Shaping a helical minibinder against the adenosine monophosphate-protein transferase SoFic

The target is the adenosine monophosphate-protein transferase SoFic from Anaerostipes hadrus, or possibly one domain of it. The binding site consists of a largely hydrophobic helical face and the loops and helices around it, with charged residues along its edges.

Target sequence: MWMIQTALPQEVPEKIHQLLEKYHNAEKITLYDIAKFHAQFENIHPFQDGNGRVGRMIILKQCLDHNIVPVIIRDIHKAEYNRYLNKAQHEQDYKGLEAYFEKEQKYYQESTIPMIFDFDEL

The starting design is an 87-residue minibinder that meets this site mainly through its first two helices.

Starting design: MKKEEKEFLEELELMMEVFKEIFKAALKNMPDKKERKIAIKIAFQQLMDMVKDDVKKFPDSEEVKEKVEEYEKEIKKLFKELLKEDE

Backbone model:
């Protein structure tokens, strides 16, 4: 059982890098593993605004690394996300969070092509 | 510099690191150029949403302004490289 519920502010960047390095060395990653990683990352990341933007970007990176359909967590479902995240963190039950990620994968597959913007506008 | 400003700059730096890793992963692992651009666009939107929402908390900080401008230039350079590889 992991005991990392809070990290001292000066420890956060090092613990994040360590968690990323451990993940990067893993040979096989599933969507369940990504959900578990995400819950652990959010326990380490103690920013006061609590928006989870870094953690959500890391999910995308992990999906791309392992040829997994991207999971994009949208703000309109934030209450459901927070409920499953809290359950994962307090009960170490990651299946609800994994199922939520599967739902967001389906949305990504059905919706993303119409959302392309013109990169030349950057 | 205030503690909140320092924490914002640290988070911004981490977001930029992750964005660069997404950029690399998309190039390495996504052979479909259209899907690759979509994934990078999504990551870019998440980064820019953070910048737009949070930079307003530091309206008088020249350090925040300079760092945001620095990263915007770096991102534009990365996108130029992406478009060049799609040719």
């Amino acid at each position: 059982m992991w005991m990392i519920q809070t990290a001292l502010p000066q420890e956060v960047p090092e613990k994040i890098h360590q968690l990323l390095e451990k993940y990067h060395n893993a040979e096989k990653i599933t969507l369940y593993d990504i959900a578990k990683f995400h819950a652990q990352f959010e326990n380490i990341h103690p920013f006061q605004d609590g928006n989870g933007r870094v953690g959500r970007m890391i999910i995308l990176k992990q999906c791309l690394d392992h040829n997994i359909v991207p999971v994009i967590i949208r703000d309109i479902h934030k209450a459901e996300y927070n409920r499953y995240l809290n359950k994962a963190q307090h009960e170490q039950d990651y299946k609800g969070l994994e199922a939520y990620f599967e739902k967001e994968q389906k949305y990504y597959q059905e919706s993303t092509i119409p959302m392309i913007f013109d990169f030349d506008e950057l | 510099m205030k503690k909140e400003e320092k924490e914002f700059l640290e988070e911004l730096e981490l977001m930029m690191e992750v964005f660069k890793e997404i950029f690399k992963a998309a190039l390495k692992n996504m052979p479909d150029k259209k899907e690759r651009k979509i994934a990078i666009k999504i990551a870019f939107q998440q980064l820019m949403d953070m910048v737009k929402d949070d930079v307003k908390k530091f309206p008088d900080s020249e350090e925040v302004k300079e760092k945001v401008e620095e990263y915007e230039k770096e991102i534009k350079k990365l996108f130029k490289e992406l478009l060049k590889e799609d040719e």

None of these binders has been made or assayed; every structure and binding outcome is computed. Each trial edits the running best, initially the starting design, and is compared with it. Edited residues always belong to the binder.

Trial 1 changes Val18 to Leu, in the first helix, and is predicted to bind better. Valine lies against the target's Met57 and Ile58. Leucine keeps both contacts and, being one carbon longer, also reaches the target's Val54. The gain probably comes from covering this hydrophobic patch more fully, and leucine also suits a helix better than valine does. Leu18 is carried forward.

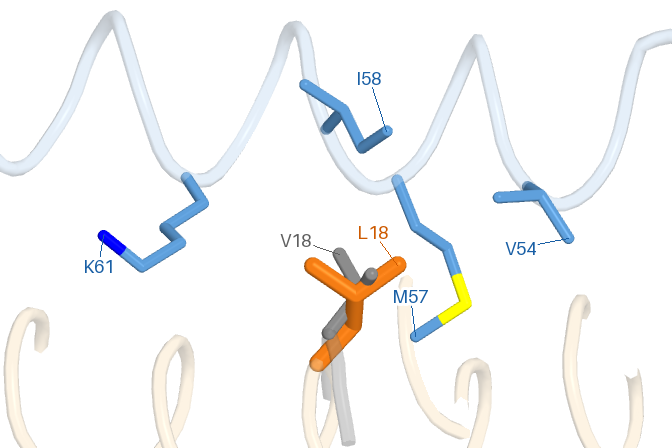
Val18 to Leu beside target Val54, Met57, Ile58 and Lys61, with the old side chain gray, the new one orange and the target's residues blue. Only one of the repeated predictions is pictured each time, with dashes for its possible hydrogen bonds; some don't hold up in repeat predictions, and the text doesn't count them.

Trial 2 combines Leu18 to Asp with Ile22 to Trp, and the model finds it far less likely to bind. No reliable bound arrangement emerges. Leu18 had touched the target's Val54, Met57 and Ile58, and Ile22, a turn further along, its Met57, Leu60 and Lys61. Aspartate would bury a charge against nonpolar groups, and tryptophan may be too bulky, so either edit could be responsible.

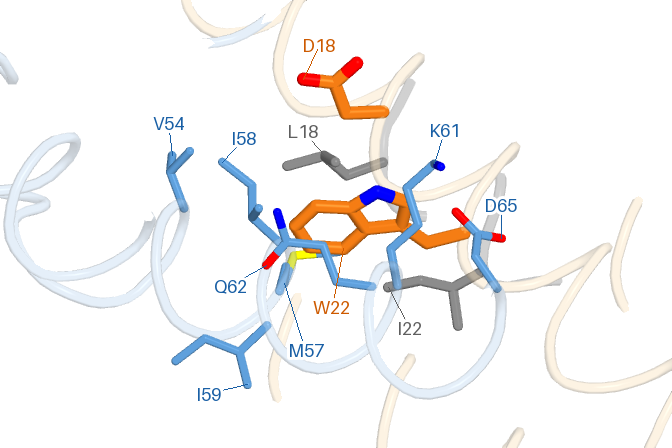
Leu18 to Asp and Ile22 to Trp, overlaid on the earlier design's pose, near target Val54, Met57, Ile58 and Lys61.

Trial 3, Glu35 to Phe in the second helix, is predicted to weaken binding. The glutamate rests against the target's Ile113, whereas the ring lies against its Pro70 and Tyr108. An aromatic group looks like a reasonable partner for those residues, so the contacts alone do not explain the loss. The position may simply prefer a flexible, polar side chain.

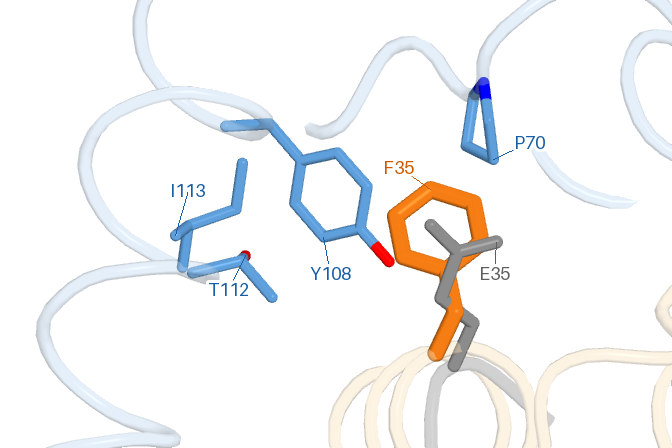
Glu35 to Phe among target Pro70, Tyr108, Thr112 and Ile113.

Trial 4 pairs Leu14 to Ile with Glu35 to Trp and is predicted to bind far worse. In the first helix, Ile14 keeps the contact with target Val54 and adds target Phe47. Trp35 leaves the target's Ile113 and spreads over its Val69, Pro70, Tyr108 and Gln109. Touching more residues evidently does not ensure a better fit. The result agrees with trial 3 on rings at position 35, although isoleucine may share the blame.

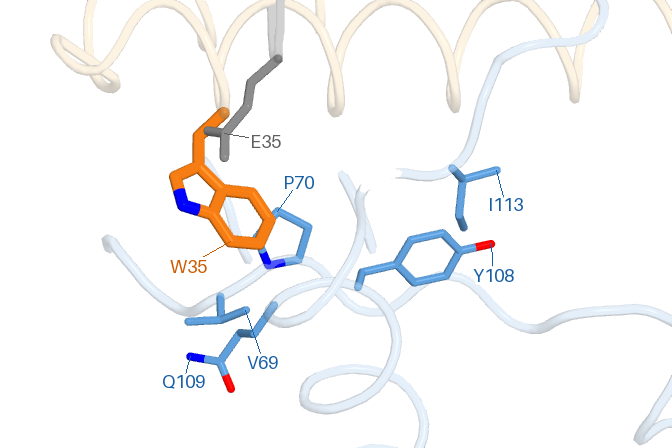
Glu35 to Trp with target Val69, Pro70, Tyr108, Gln109 and Ile113.

In trial 5, Met15 to Arg and Glu21 to Pro make the design much less likely to bind, by the model. The complex can no longer be placed with confidence. Met15 had lain across the target's Arg53, Val54 and Met57, and Glu21 against its Lys61. Arginine would bring positive charge close to target Arg53, while proline lacks the backbone amide hydrogen needed within the first helix. Both are plausible causes.

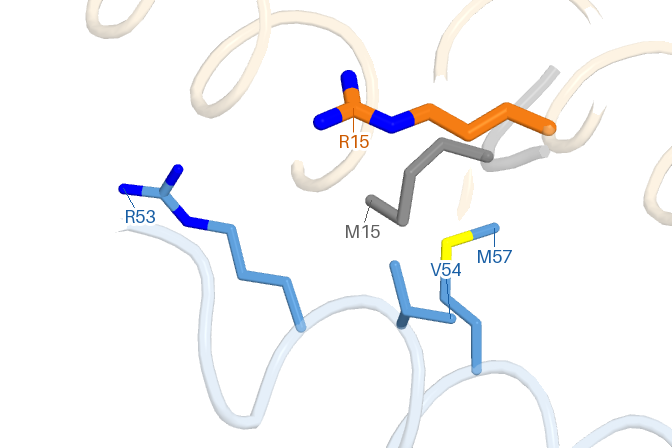
Met15 to Arg, superimposed on the earlier design's pose, beside target Arg53, Val54 and Met57.

Trial 6 makes the edits Leu18 to Met and Lys37 to Ala, which are predicted to weaken binding greatly. Methionine keeps leucine's three partners and adds target Trp2, but Ala37, in the second helix, gives up lysine's contact with target Phe119. The binder also shifts: its Leu14 leaves target Val54, and its Asn29 and Met30 leave target Leu64. Those losses may outweigh the contacts formed elsewhere, though neither edit can be singled out.

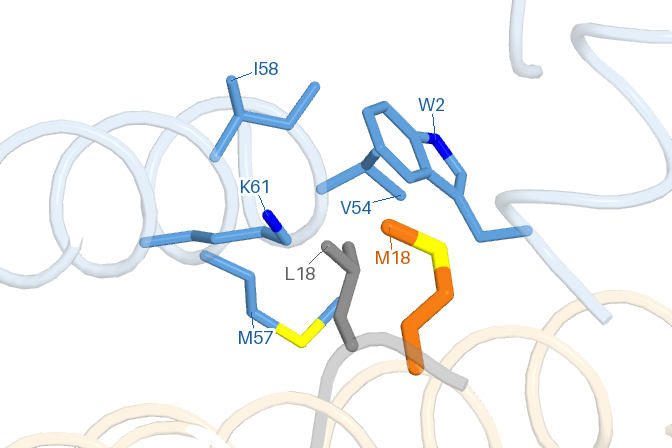
Leu18 to Met with target Trp2, Val54, Met57, Ile58 and Lys61.

Trial 7, Met15 to Ala together with Ala43 to Lys, is predicted to bind much worse. The model settles on no dependable pose. Alanine removes most of the side chain that covered the target's Arg53, Val54 and Met57. In the second helix, Ala43 only grazed the target's Met57 and Leu60, and lysine would put a long, charged group by that nonpolar surface. The trial may therefore both open a gap and create crowding.

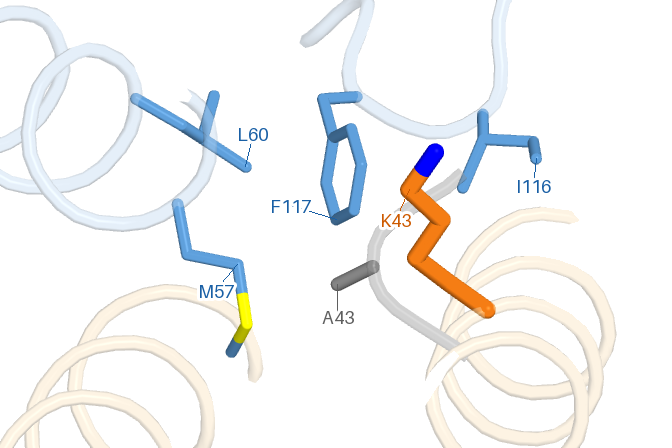
Ala43 to Lys near target Met57, Leu60, Ile116 and Phe117.

Trial 8 changes Glu7 to Leu and Glu11 to Leu, early in the first helix, and is predicted to bind worse. Glu7 had no lasting contact, and Leu7 only brushes target Gln48. Glu11 had rested on target Phe47, while Leu11 makes only glancing contact with the target's Asp49, Gly50 and Val54. The leucines seem to find too little to cover at this partly polar loop to repay the change.

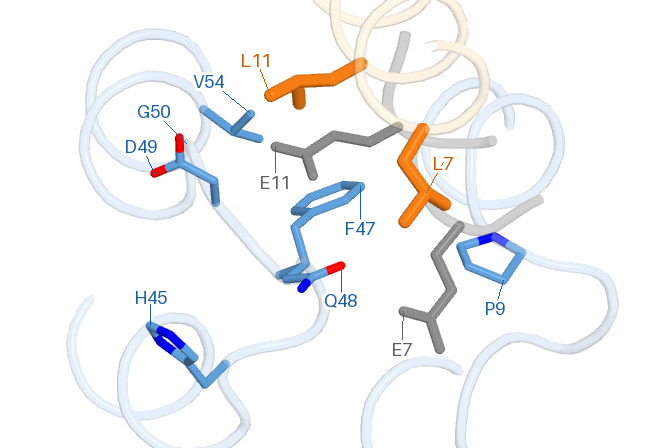
Glu7 to Leu and Glu11 to Leu near target Phe47, Gln48, Asp49, Gly50 and Val54.

Trial 9 introduces Glu21 to Asp and Gln46 to Glu, and the pair is predicted to strengthen binding. Asp21 stays against target Lys61. In the second helix, Gln46 had hydrogen-bonded to target Arg56; glutamate, similar in shape but charged, forms a salt bridge there and still lies on target Met57. That bridge is an attractive explanation, but the pose also shifts and neither edit is tried alone. Both are carried forward.

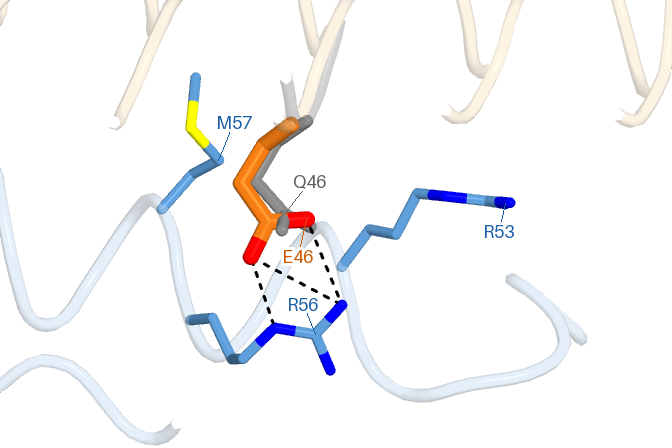
Gln46 to Glu with target Arg53, Arg56 and Met57.

With trial 10, Phe19 to Leu, the model rates the design less likely to bind. Both side chains, projecting from the first helix, make only faint contact with target Met57, so the interface offers little explanation. The larger ring may help brace the binder's own helices.

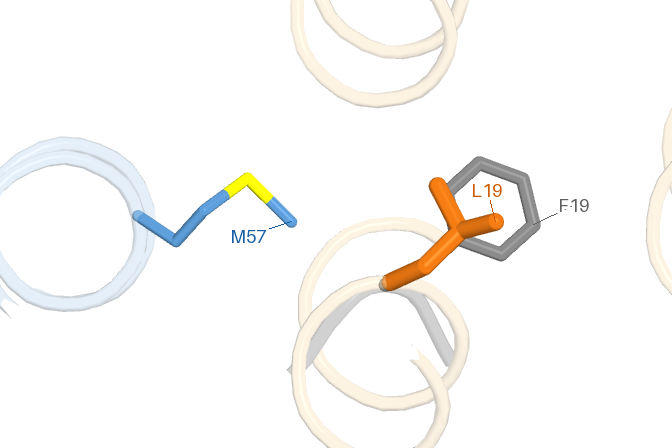
Phe19 to Leu beside target Met57.

Trial 11 changes Met50 to Phe, in the second helix, and is predicted to bind worse. The ring lies against target Arg53 as methionine did. However, binder Asp54 loses its salt bridge with that arginine, and binder Ala43 loses contact with target Met57. A rigid ring may disturb its surroundings where a flexible methionine can adapt.

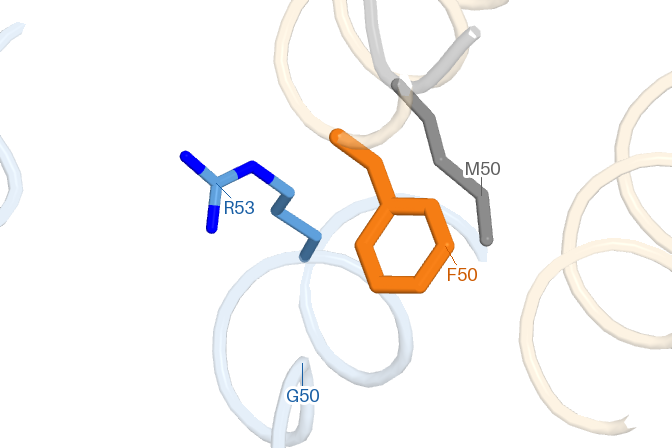
Met50 to Phe next to target Gly50 and Arg53.

Trial 12 combines Glu11 to Ala with Ala39 to Ile and is more likely to bind, by the model. Glu11 had sat against the target's Val54 and Asp49, close to a like charge; alanine removes that repulsion and rests on target Phe47. In the second helix, Ala39 scarcely reached the target's Leu60 and Leu64, whereas isoleucine fits against its Leu60, Pro70 and Tyr108. Binder Glu35 gains a hydrogen bond to target Tyr108, and binder Glu46 gains a salt bridge to target Arg53 as binder Asp54 loses one. Charge relief and fuller hydrophobic contact could each contribute. Both edits join the running best.

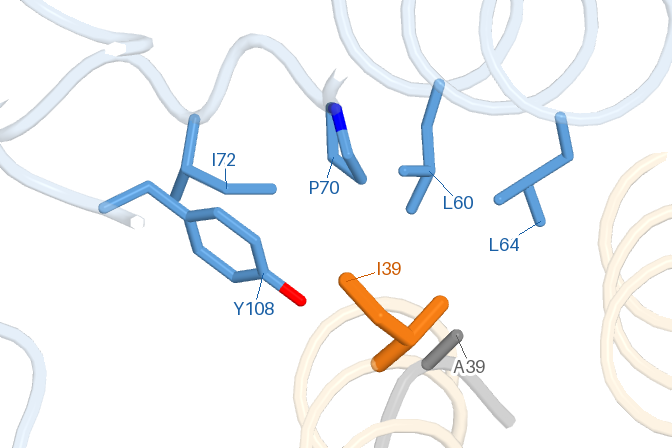
Ala39 to Ile among target Leu60, Leu64, Pro70, Ile72 and Tyr108.

Trial 13, Lys37 to Ile, leaves predicted binding about the same. By now the lysine only skims target Phe117, and isoleucine makes no persistent contact. A hydrophobic group presumably earns nothing where it has no surface to cover. The running best keeps Lys37.

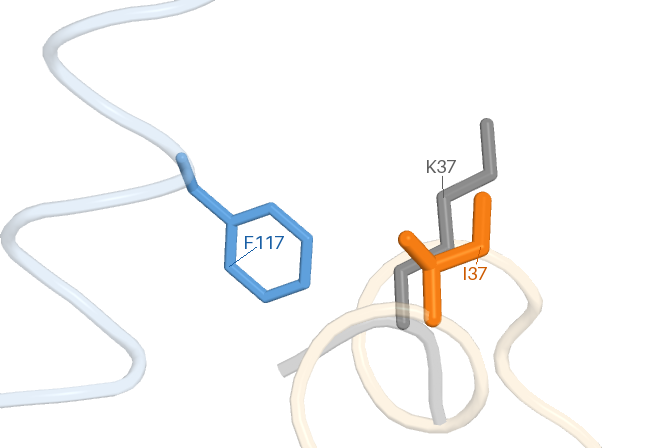
Lys37 to Ile near target Phe117.

Trial 14 changes Gln45 to Gly and is predicted to bind about as well as the running best. Neither residue, in the second helix, holds a contact with the target. Elsewhere, binder Lys34 gains a salt bridge to target Asp120, while binder Glu7 and Glu46 lose their links to target Gln48 and Arg53, respectively. These changes may roughly cancel, and the edit is not kept.

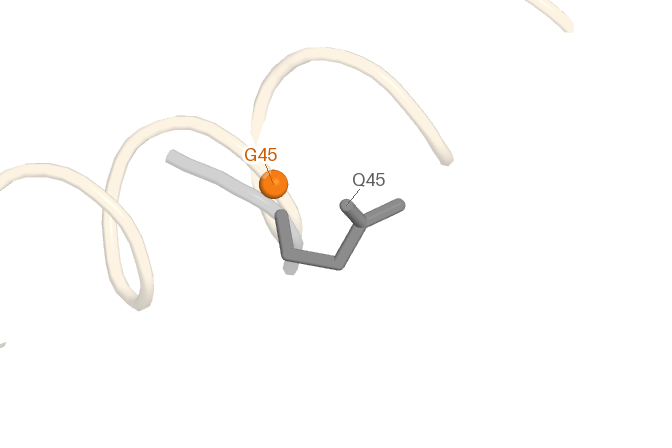
Gln45 to Gly, with no target residue near enough to be drawn.

In trial 15, Ile22 to Leu is predicted to weaken binding sharply. Isoleucine touches the target's Met57, Leu60, Lys61 and Leu64, while leucine retains only the two leucines. Binder Glu7 also loses its hydrogen bond to target Gln48, and binder Asp49 its salt bridge to target Arg53. The two side chains are isomers, so shape is the likely cause: isoleucine branches nearer the backbone and seems to match this surface more closely.

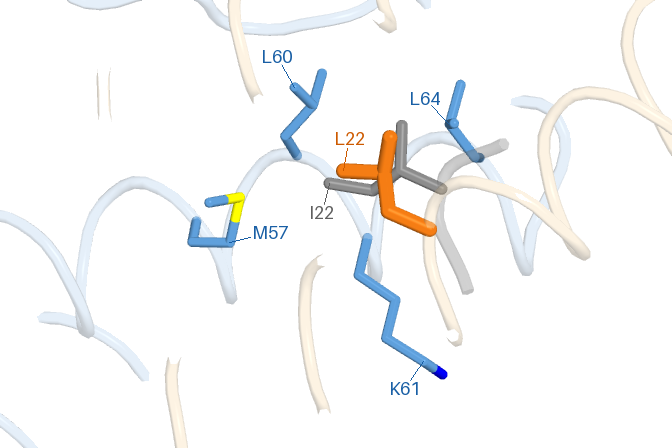
Ile22 to Leu with target Met57, Leu60, Lys61 and Leu64.

Trial 16 pairs Leu18 to Gln with Asp53 to Glu and is predicted to bind far worse. Gln18 still lies on the target's Met57 and Ile58, and Glu53, in the second helix, preserves the salt bridge with target Arg53. Binder Glu7 loses hold of target Gln48. A polar amide against a hydrophobic patch is the likelier culprit, although the longer acid may contribute.

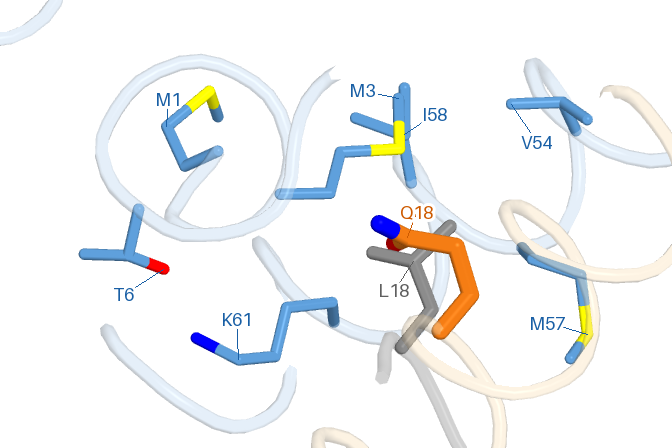
Leu18 to Gln near target Val54, Met57, Ile58 and Lys61.

The best design overall is the one from trial 12, which is predicted to bind far better than the start, with a confidently modelled interface. It carries Glu11 to Ala, Val18 to Leu, Glu21 to Asp, Ala39 to Ile and Gln46 to Glu.

Final design: MKKEEKEFLEALELMMELFKDIFKAALKNMPDKKERKIIIKIAFQELMDMVKDDVKKFPDSEEVKEKVEEYEKEIKKLFKELLKEDE

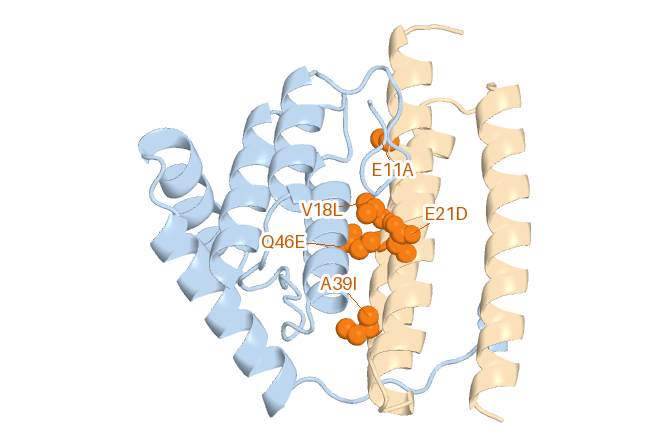
The whole final complex, with the target pale blue, the binder pale orange and the side chains that differ from the start as orange spheres.

The predictions favor a binder that covers the target's Val54, Met57, Ile58, Leu60 and Leu64 with closely fitting aliphatic side chains. On the binder, Leu18 and Ile22 have the most direct support, each from a single edit, while Leu14 and Met15 continue that strip. Paired edits suggest isoleucine at 39, facing target Pro70 and Tyr108, and a small, uncharged residue at 11, near target Asp49. Around this core, the model favors acids facing the target's arginines: binder Glu46 pairs with target Arg53 and Arg56, and binder Asp49 and Asp53 with target Arg53. Binder Phe19 and Met50 are best kept, whereas positions 37 and 45 tolerate the single edits tried.

The predictions argue against aromatic rings at binder positions 35 and 50, and against even an isomer at 22. Less directly, they discourage polar or charged groups at 18, replacing Met15, lysine at 43, proline within the first helix, and leucines at both 7 and 11. This target appears to want well-matched hydrophobic shapes at the center and complementary charges at the edge.